The target is an Activator of Hsp90 ATPase homologue 1/2-like C-terminal domain-containing protein from Bacteroidota.

Target sequence: MEFTLKTTLNAQAKDIYNAWISSEGHTKMTGGKATASNKIGGSFTAWNGYIQGENLVLEQDKRIVQSWRTSQFESHEEDSQVEVLLVEKGDSTELTLIHSKVPESGEHYIKGWDEHYFQPMKKYFTKN

Starting minibinder: GPEDRPMTAKEIVQFIKENPEYFGERAINAPPKLVQEFGDMTKKEALEYLLENEEELAEKYGLR

Here is the predicted structure of the unmutated complex.
């Protein structure tokens, strides 16, 4: 399964990018405890280890591709992939999230992205 | 084991599945916020917390 989600954030792409790939930034913008690396091949966790993966592609301020799985993935299921694209639109940034290779049981992740990422991120980035 | 150390995220998901009387429909798709709630607890501490705080947790997280 694959799906694409979009949201607009009142921040510059560099601030969103740097928050996504840092332990402190990811934690602060979501409210969920995260660990992160800014290196290709580096590991990350989010929501106290519920989510885990590694950085596959890092294009500064523009694009992040990560492998992605949760504690609900079965041991035989391959990691899914999350691609985050950032395009500045004046004083705002359009974030496109493409989640591919999602297990058939993963339809609930669509609402999960909005509830646990987009909504808290919109609140976080209103501070400028 | 998880009796003597904080549960991993995977163990917390399993703990939620094993205790459907406390989690209802959420036992199937444990949300990230619920997994984080138990992240610093042993299994014993989590069971005690459920028993002592059943009504509060149901209200806060919609656990029933």
């Amino acid at each position: 399964m694959e799906f694409t989600l979009k949201t607009t954030l009142n921040a510059q792409a560099k601030d969103i990018y740097n928050a996504w790939i840092s332990s402190e930034g990811h934690t602060k913008m979501t409210g969920g405890k995260a660990t992160a690396s800014n290196k290709i091949g580096g590991s990350f966790t989010a929501w106290n280890g519920y989510i885990q993966g590694e950085n596959l592609v890092l294009e500064q301020d523009k694009r992040i591709v990560q492998s992605w799985r949760t504690s609900q993935f079965e041991s035989h299921e391959e990691d899914s992939q999350v691609e985050v694209l950032l395009v500045e639109k004046g004083d705002s940034t359009e974030l496109t999230l493409i989640h591919s290779k999602v297990p058939e049981s993963g339809e609930h992740y669509i609402k999960g992205w909005d509830e646990h990422y987009f909504q808290p991120m919109k609140k976080y980035f209103t501070k400028n | 084991g998880p009796e003597d150390r904080p549960m991993t995220a995977k163990e917390i998901v399993q703990f939620i599945k094993e205790n459907p009387e406390y989690f209802g429909e959420r036992a199937i798709n444990a949300p990230p916020k619920l997994v984080q709630e138990f992240g610093d607890m042993t299994k014993k501490e989590a069971l005690e917390y459920l028993l002592e705080n059943e009504e509060e947790l149901a209200e806060k997280y919609g656990l029933r």

All structures, and every judgment of whether an edit raises, lowers or preserves binding, come from computation rather than measurement.

The first step applies Pro32Leu and Val35Leu to the starting design. Both lie in the binder's second helix, where Pro32 rests against target Trp47, Tyr50 and His116, and Val35 against Tyr50. The pair is predicted to make the binder bind worse, and the starting sequence remains the working design. The variant has no reliable modelled placement. Two larger side chains may crowd the aromatic patch, but their effects cannot be separated.

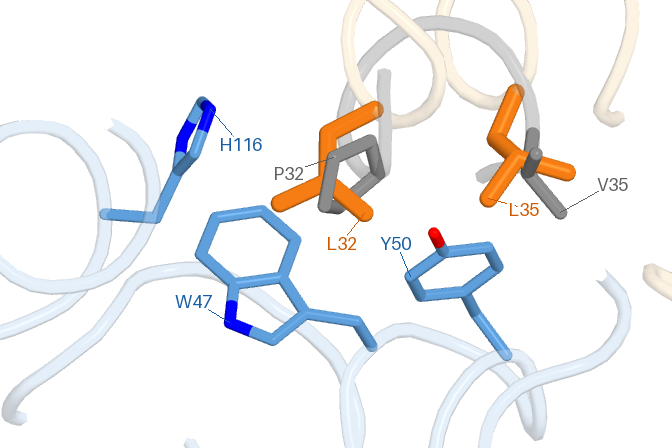
Pro32Leu and Val35Leu beside target Trp47, Tyr50 and His116, with old side chains in gray, new ones in orange and target residues in blue. Dashes in these pictures mark polar contacts in a single prediction; the discussion ignores those that don't recur across predictions.

The next step combines Ala9Asp in the first helix with Asn29Phe in the second. Ala9 lies against target Gly49, and Asn29 against target His108. The variant's affinity is estimated to be far lower than that of the working design, and no clear binding arrangement emerges. A carboxylate pressed against a glycine could be costly, although either edit might be responsible.

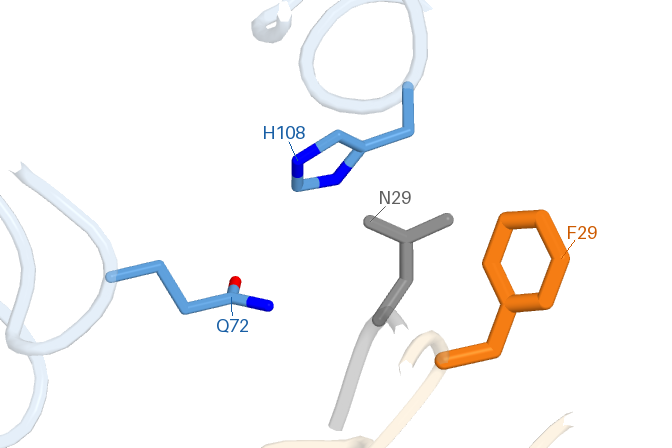
Asn29Phe near target Gln72 and His108, with the variant overlaid on the earlier design's pose.

Lys10Gly and Ile28Met alter binder residues that only graze target Ser71 and Gln72, respectively. In this variant, the predicted interaction is preserved, and neither edit is carried forward. Both replacements stay at the fringe, which probably explains the tolerance. Binder Asn29 gains a hydrogen bond to target His108 without evident benefit.

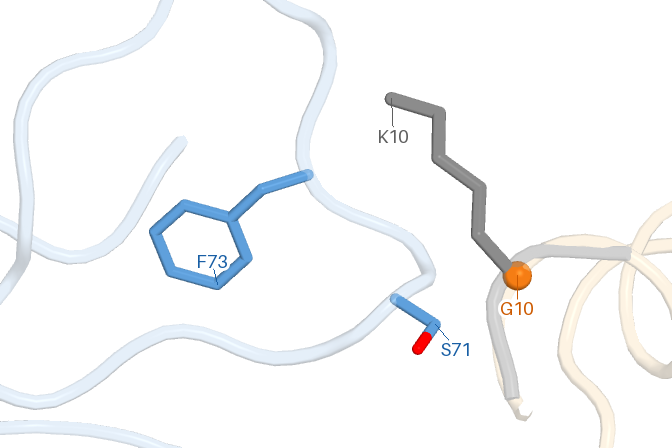
Lys10Gly near target Ser71 and Phe73.

Val35Ile adds one carbon to a binder side chain that contacts target Tyr50. The edit is predicted to make the binder bind worse and is set aside. The complex cannot be modelled with confidence. Because isoleucine keeps valine's branched, nonpolar character, the likely problem is a lack of room.

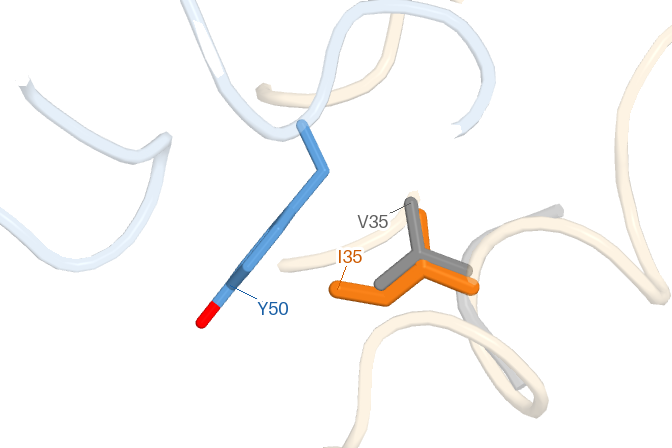
Val35Ile beside target Tyr50.

Pro32Ser replaces the binder ring that sits against target Trp47, Tyr50 and His116. The variant's estimated affinity is lower than that of the working design, and its position on the target is uncertain. Serine offers less nonpolar surface, and its hydroxyl may be poorly accommodated among the aromatic rings.

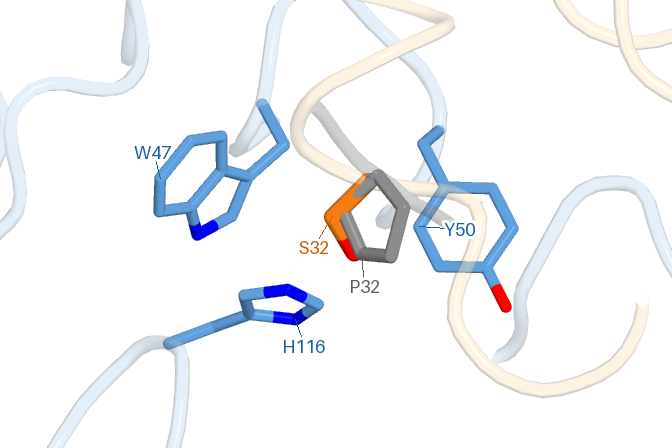
Pro32Ser beside target Trp47, Tyr50 and His116.

Ala9Ile and Asn29Phe change the binder's contacts with target Gly49 and His108, respectively. In this variant, the predicted interaction is greatly weakened, and no dependable model of the complex results. Position 9 may have space for little more than a methyl group. However, both Ala9 variants also carry Phe29, so the cause remains open.

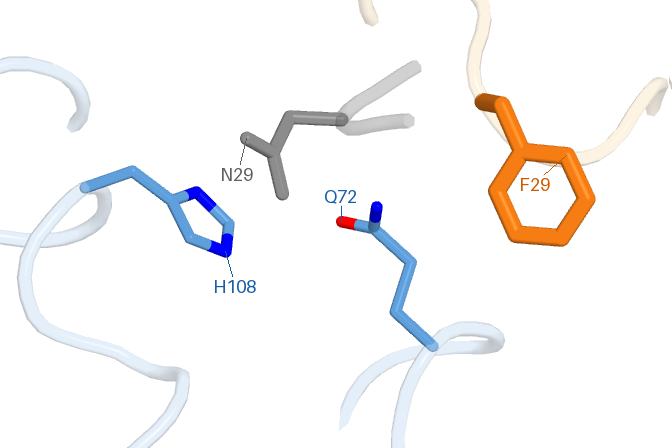
Asn29Phe near target Gln72 and His108, with the variant superimposed on the earlier design's pose.

Pro32Ala returns to the binder residue facing target Trp47, Tyr50 and His116. The edit is predicted to leave binding about the same, and the working design keeps proline. Alanine retains all three contacts. Elsewhere, binder Val13 reaches target Tyr50, binder Arg26 forms a salt bridge with target Glu115, and the backbone of binder Asn29 hydrogen-bonds to target His108. The site appears to need a compact nonpolar residue rather than the proline ring itself.

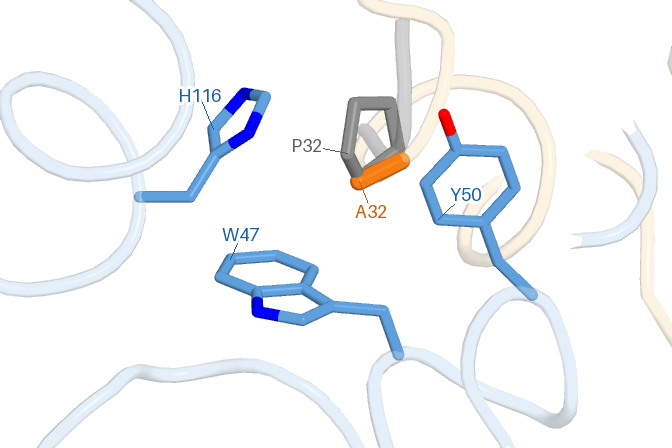
Pro32Ala beside target Trp47, Tyr50 and His116.

Val35Glu puts a charge where the binder meets target Tyr50. The variant's affinity is estimated to fall below that of the working design, and its placement is unresolved. Glutamate is longer than valine and costly to strip of water, and both properties probably suit this close contact poorly.

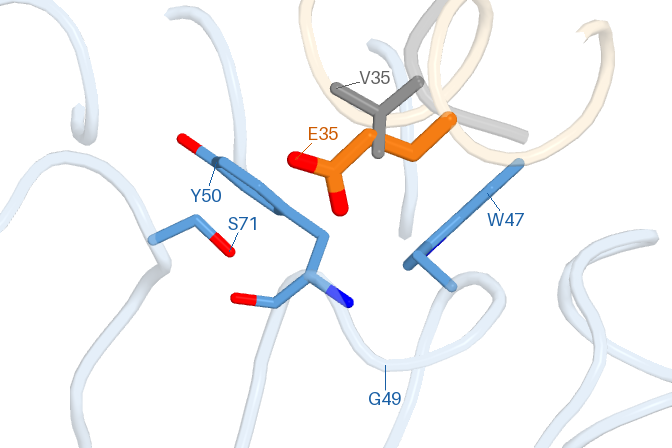
Val35Glu near target Trp47, Gly49, Tyr50 and Ser71.

Val13Leu enlarges a residue in the binder's first helix that touches target Ser71 and Gln72. The computed interaction is preserved, and the edit is not adopted. Leucine meets the same two residues, suggesting that this polar loop accepts extra bulk without rewarding it.

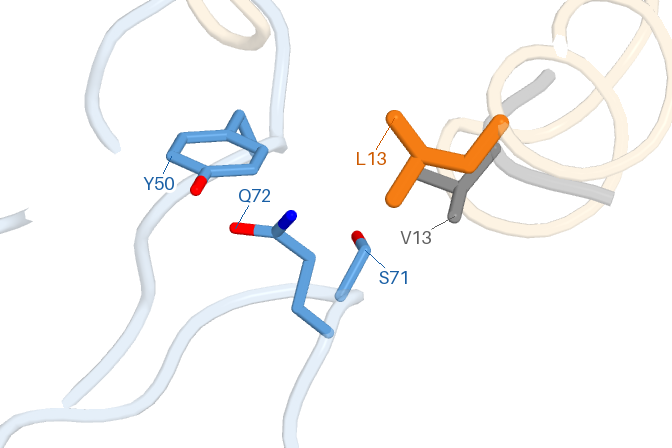
Val13Leu near target Tyr50, Ser71 and Gln72.

Gln36Leu removes a binder amide that hydrogen-bonds to the backbone of target Gly31 and Lys33 and lies against target Gly32 and Asn48. The binder is predicted to bind no differently, so glutamine stays. Leucine only brushes target Gly31, Trp47 and Asn48, while binder Val13 gains contact with target Tyr50. The lost hydrogen bonds may be worth little overall, since water can supply similar ones.

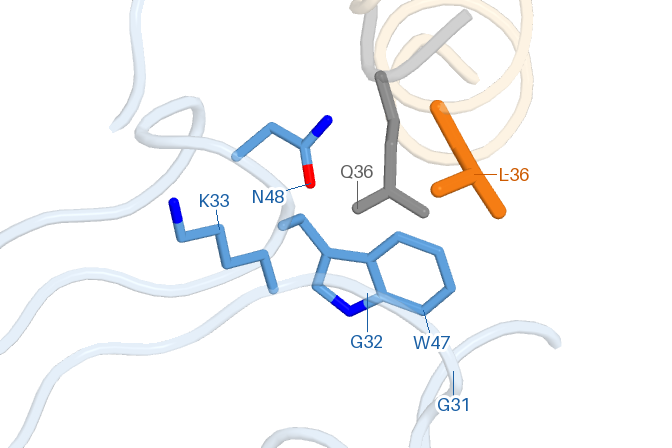
Gln36Leu near target Gly31, Gly32, Lys33, Trp47 and Asn48.

The next step pairs Pro32Ser, at the contact with target Trp47, Tyr50 and His116, with Gly39Tyr, farther along the second helix where glycine scarcely reaches target Asn48. Estimated affinity is far lower than that of the working design, and the variant has no credible modelled position. Pro32Ser alone gives a smaller loss, so tyrosine probably adds a penalty, perhaps because its ring is too large here.

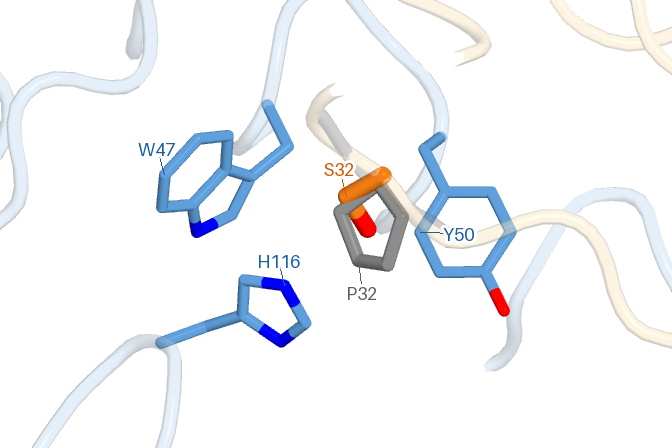
Pro32Ser beside target Trp47, Tyr50 and His116, with the variant overlaid on the earlier design's pose.

Gly39Ala adds a methyl group at the binder's marginal contact with target Asn48. The predicted interaction is strengthened, and the variant becomes the working design. Ala39 now sits against Asn48. Binder Val13 and the backbone of binder Ala30 engage target Tyr50, the latter through a hydrogen bond, while binder Gln36 loses contact with target Gly32. The methyl likely fills a gap, and alanine may also steady the helix.

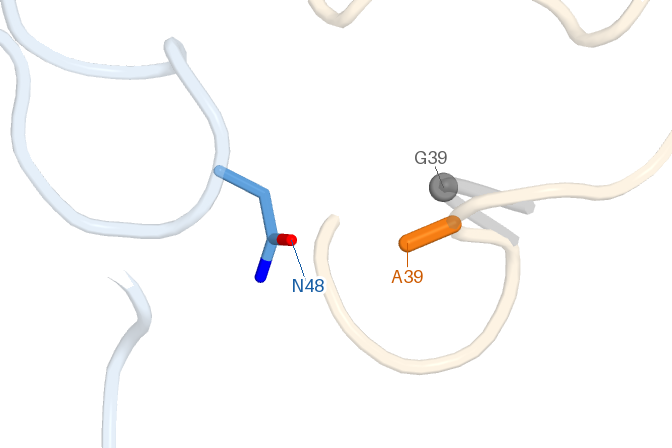
Gly39Ala beside target Asn48.

Ala39Ile enlarges the binder side chain now resting on target Asn48. The edit is predicted to make the binder bind far better and enters the working design. Isoleucine keeps the same partner. Binder Ala9 gains contact with target Tyr50, and binder Gln36 loses its hydrogen bond to the backbone of target Lys33. A medium-sized aliphatic group probably covers Asn48 more fully, although the contacts alone do not explain so large a gain.

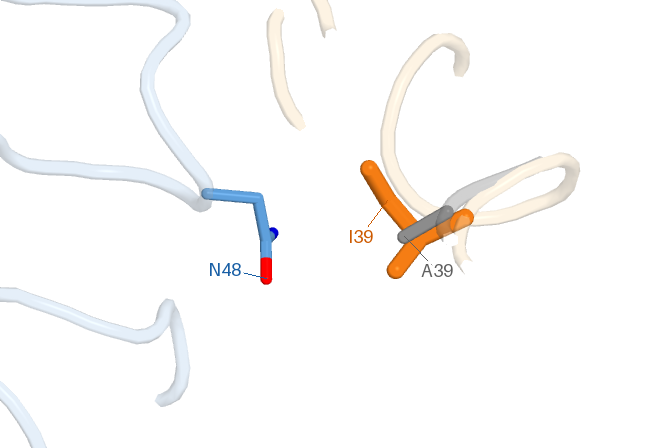
Ala39Ile beside target Asn48.

Pro32Gln places a longer, polar side chain at the binder's contact with target Trp47, Tyr50 and His116. The variant's affinity is estimated to be lower than that of the working design, and proline is retained. Glutamine keeps all three contacts and hydrogen-bonds to His116, but neighboring interactions shift. Target Gln72, for example, loses contact with binder Val13 and trades a hydrogen bond with the backbone of binder Ala30 for one with that of Ile28. The new bond to His116 apparently does not repay the cost of fitting an amide among the rings.

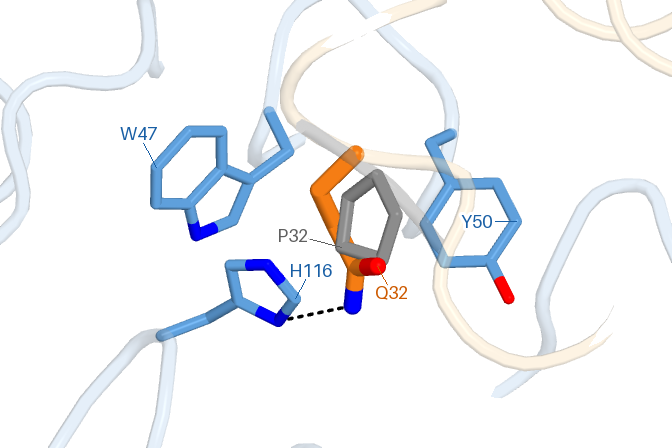
Pro32Gln beside target Trp47, Tyr50 and His116.

Asn29Phe and Pro31Met are then introduced together in the second helix. In the working design, Asn29 touches and hydrogen-bonds to target His108, whereas Pro31 makes only glancing contact with target His116. The computed interaction is strengthened, and both edits are carried forward. Phe29 lies against target His108 and Lys111, Met31 reaches target Tyr50 and Gln72, and binder Ile28 joins the contact with His108. Broader nonpolar packing plausibly outweighs the lost hydrogen bonds from Asn29 to His108 and from the binder's Ala30 backbone to Gln72, but neither edit can be credited alone. The earlier losses with Phe29 may therefore reflect the Ala9 edits or the different surrounding sequence.

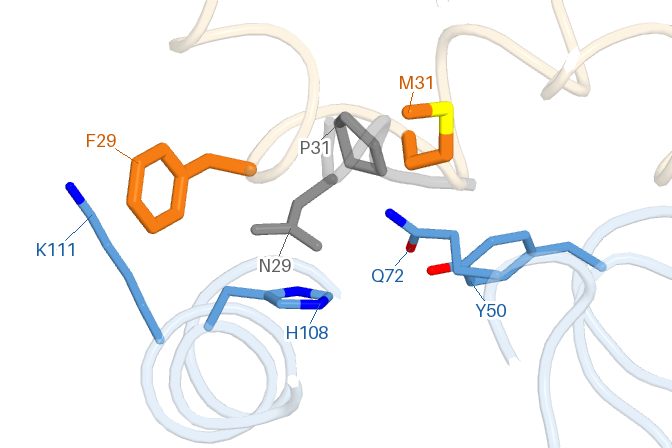
Asn29Phe and Pro31Met near target Tyr50, Gln72, His108 and Lys111, with the old binder overlaid on the new pose.

Val13Thr puts a hydroxyl on a binder residue that now contacts target Tyr50, Ser71 and Gln72. The edit is predicted to leave binding about the same and is not kept. Threonine hydrogen-bonds to Ser71 but no longer packs against the other two, and binder Phe29 loses contact with target Lys111. The polar gain may roughly offset the lost packing.

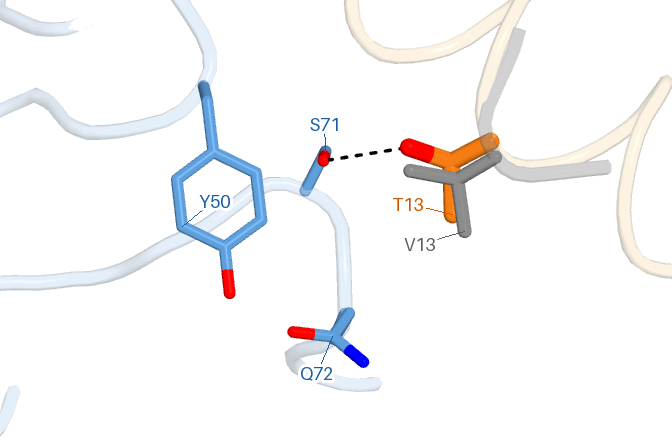
Val13Thr near target Tyr50, Ser71 and Gln72.

Val35Thr and Ile39Asn make polar the binder residues that lie against target Tyr50 and Asn48, respectively. Estimated affinity is lower than that of the working design, and both edits are dropped. Each contact persists, and Asn39 adds a hydrogen bond to Asn48. Binder Gln36 gives up its own bond to Asn48 and regains one to the backbone of target Lys33. Nonpolar coverage seems more valuable here than the rearranged bonds, though the loss cannot be assigned to one edit.

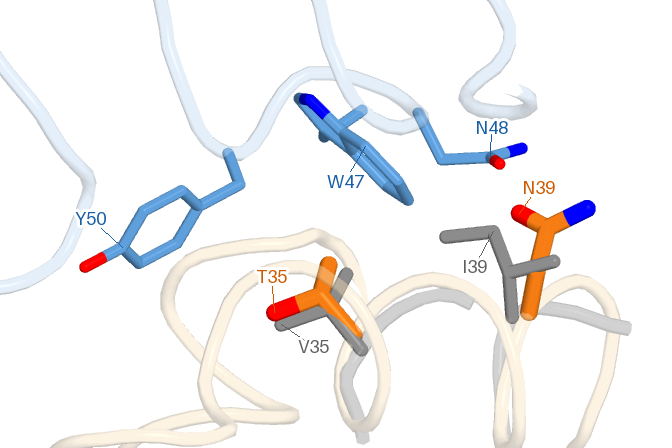
Val35Thr and Ile39Asn near target Trp47, Asn48 and Tyr50.

The best design overall carries Asn29Phe, Pro31Met and Gly39Ile. It is predicted to bind far better than the starting design, with a confidently modelled interface.

Final sequence: GPEDRPMTAKEIVQFIKENPEYFGERAIFAMPKLVQEFIDMTKKEALEYLLENEEELAEKYGLR

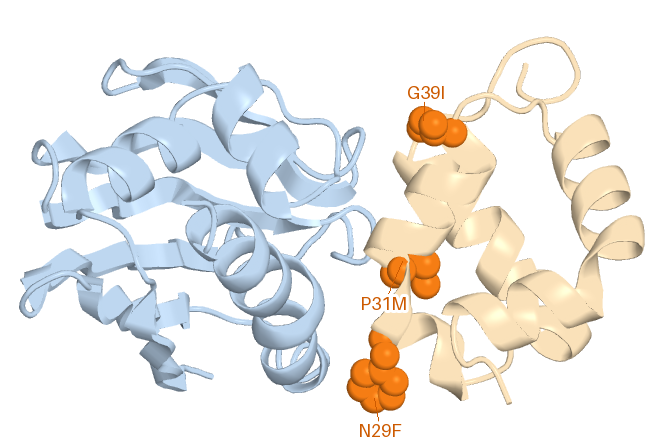
The whole final complex, with the target in pale blue, the binder in pale orange and side chains that differ from the start as orange spheres.

For this target, the predictions favor a binder helix that lays closely fitted nonpolar side chains across target Trp47, Asn48, Tyr50 and His116. Binder position 32 calls for a compact nonpolar residue, proline or alanine, and position 35 is best left as valine. Position 39 favors a medium-sized aliphatic group against target Asn48, with isoleucine well ahead of alanine and glycine. Phe29 and Met31 are favored as a pair, extending the interface over target His108, Lys111 and Gln72. Binder Lys33 also contacts target Trp47 and His116 but is never varied, while positions 10, 13, 28 and 36 tolerate the replacements tried.

The predictions argue against polar residues at binder position 32 and against added bulk or charge at 35. On the weaker evidence of paired edits, they also disfavor tyrosine or asparagine at 39 and enlarging Ala9 opposite target Gly49. Trading nonpolar packing for an extra hydrogen bond brings no predicted gain in these variants.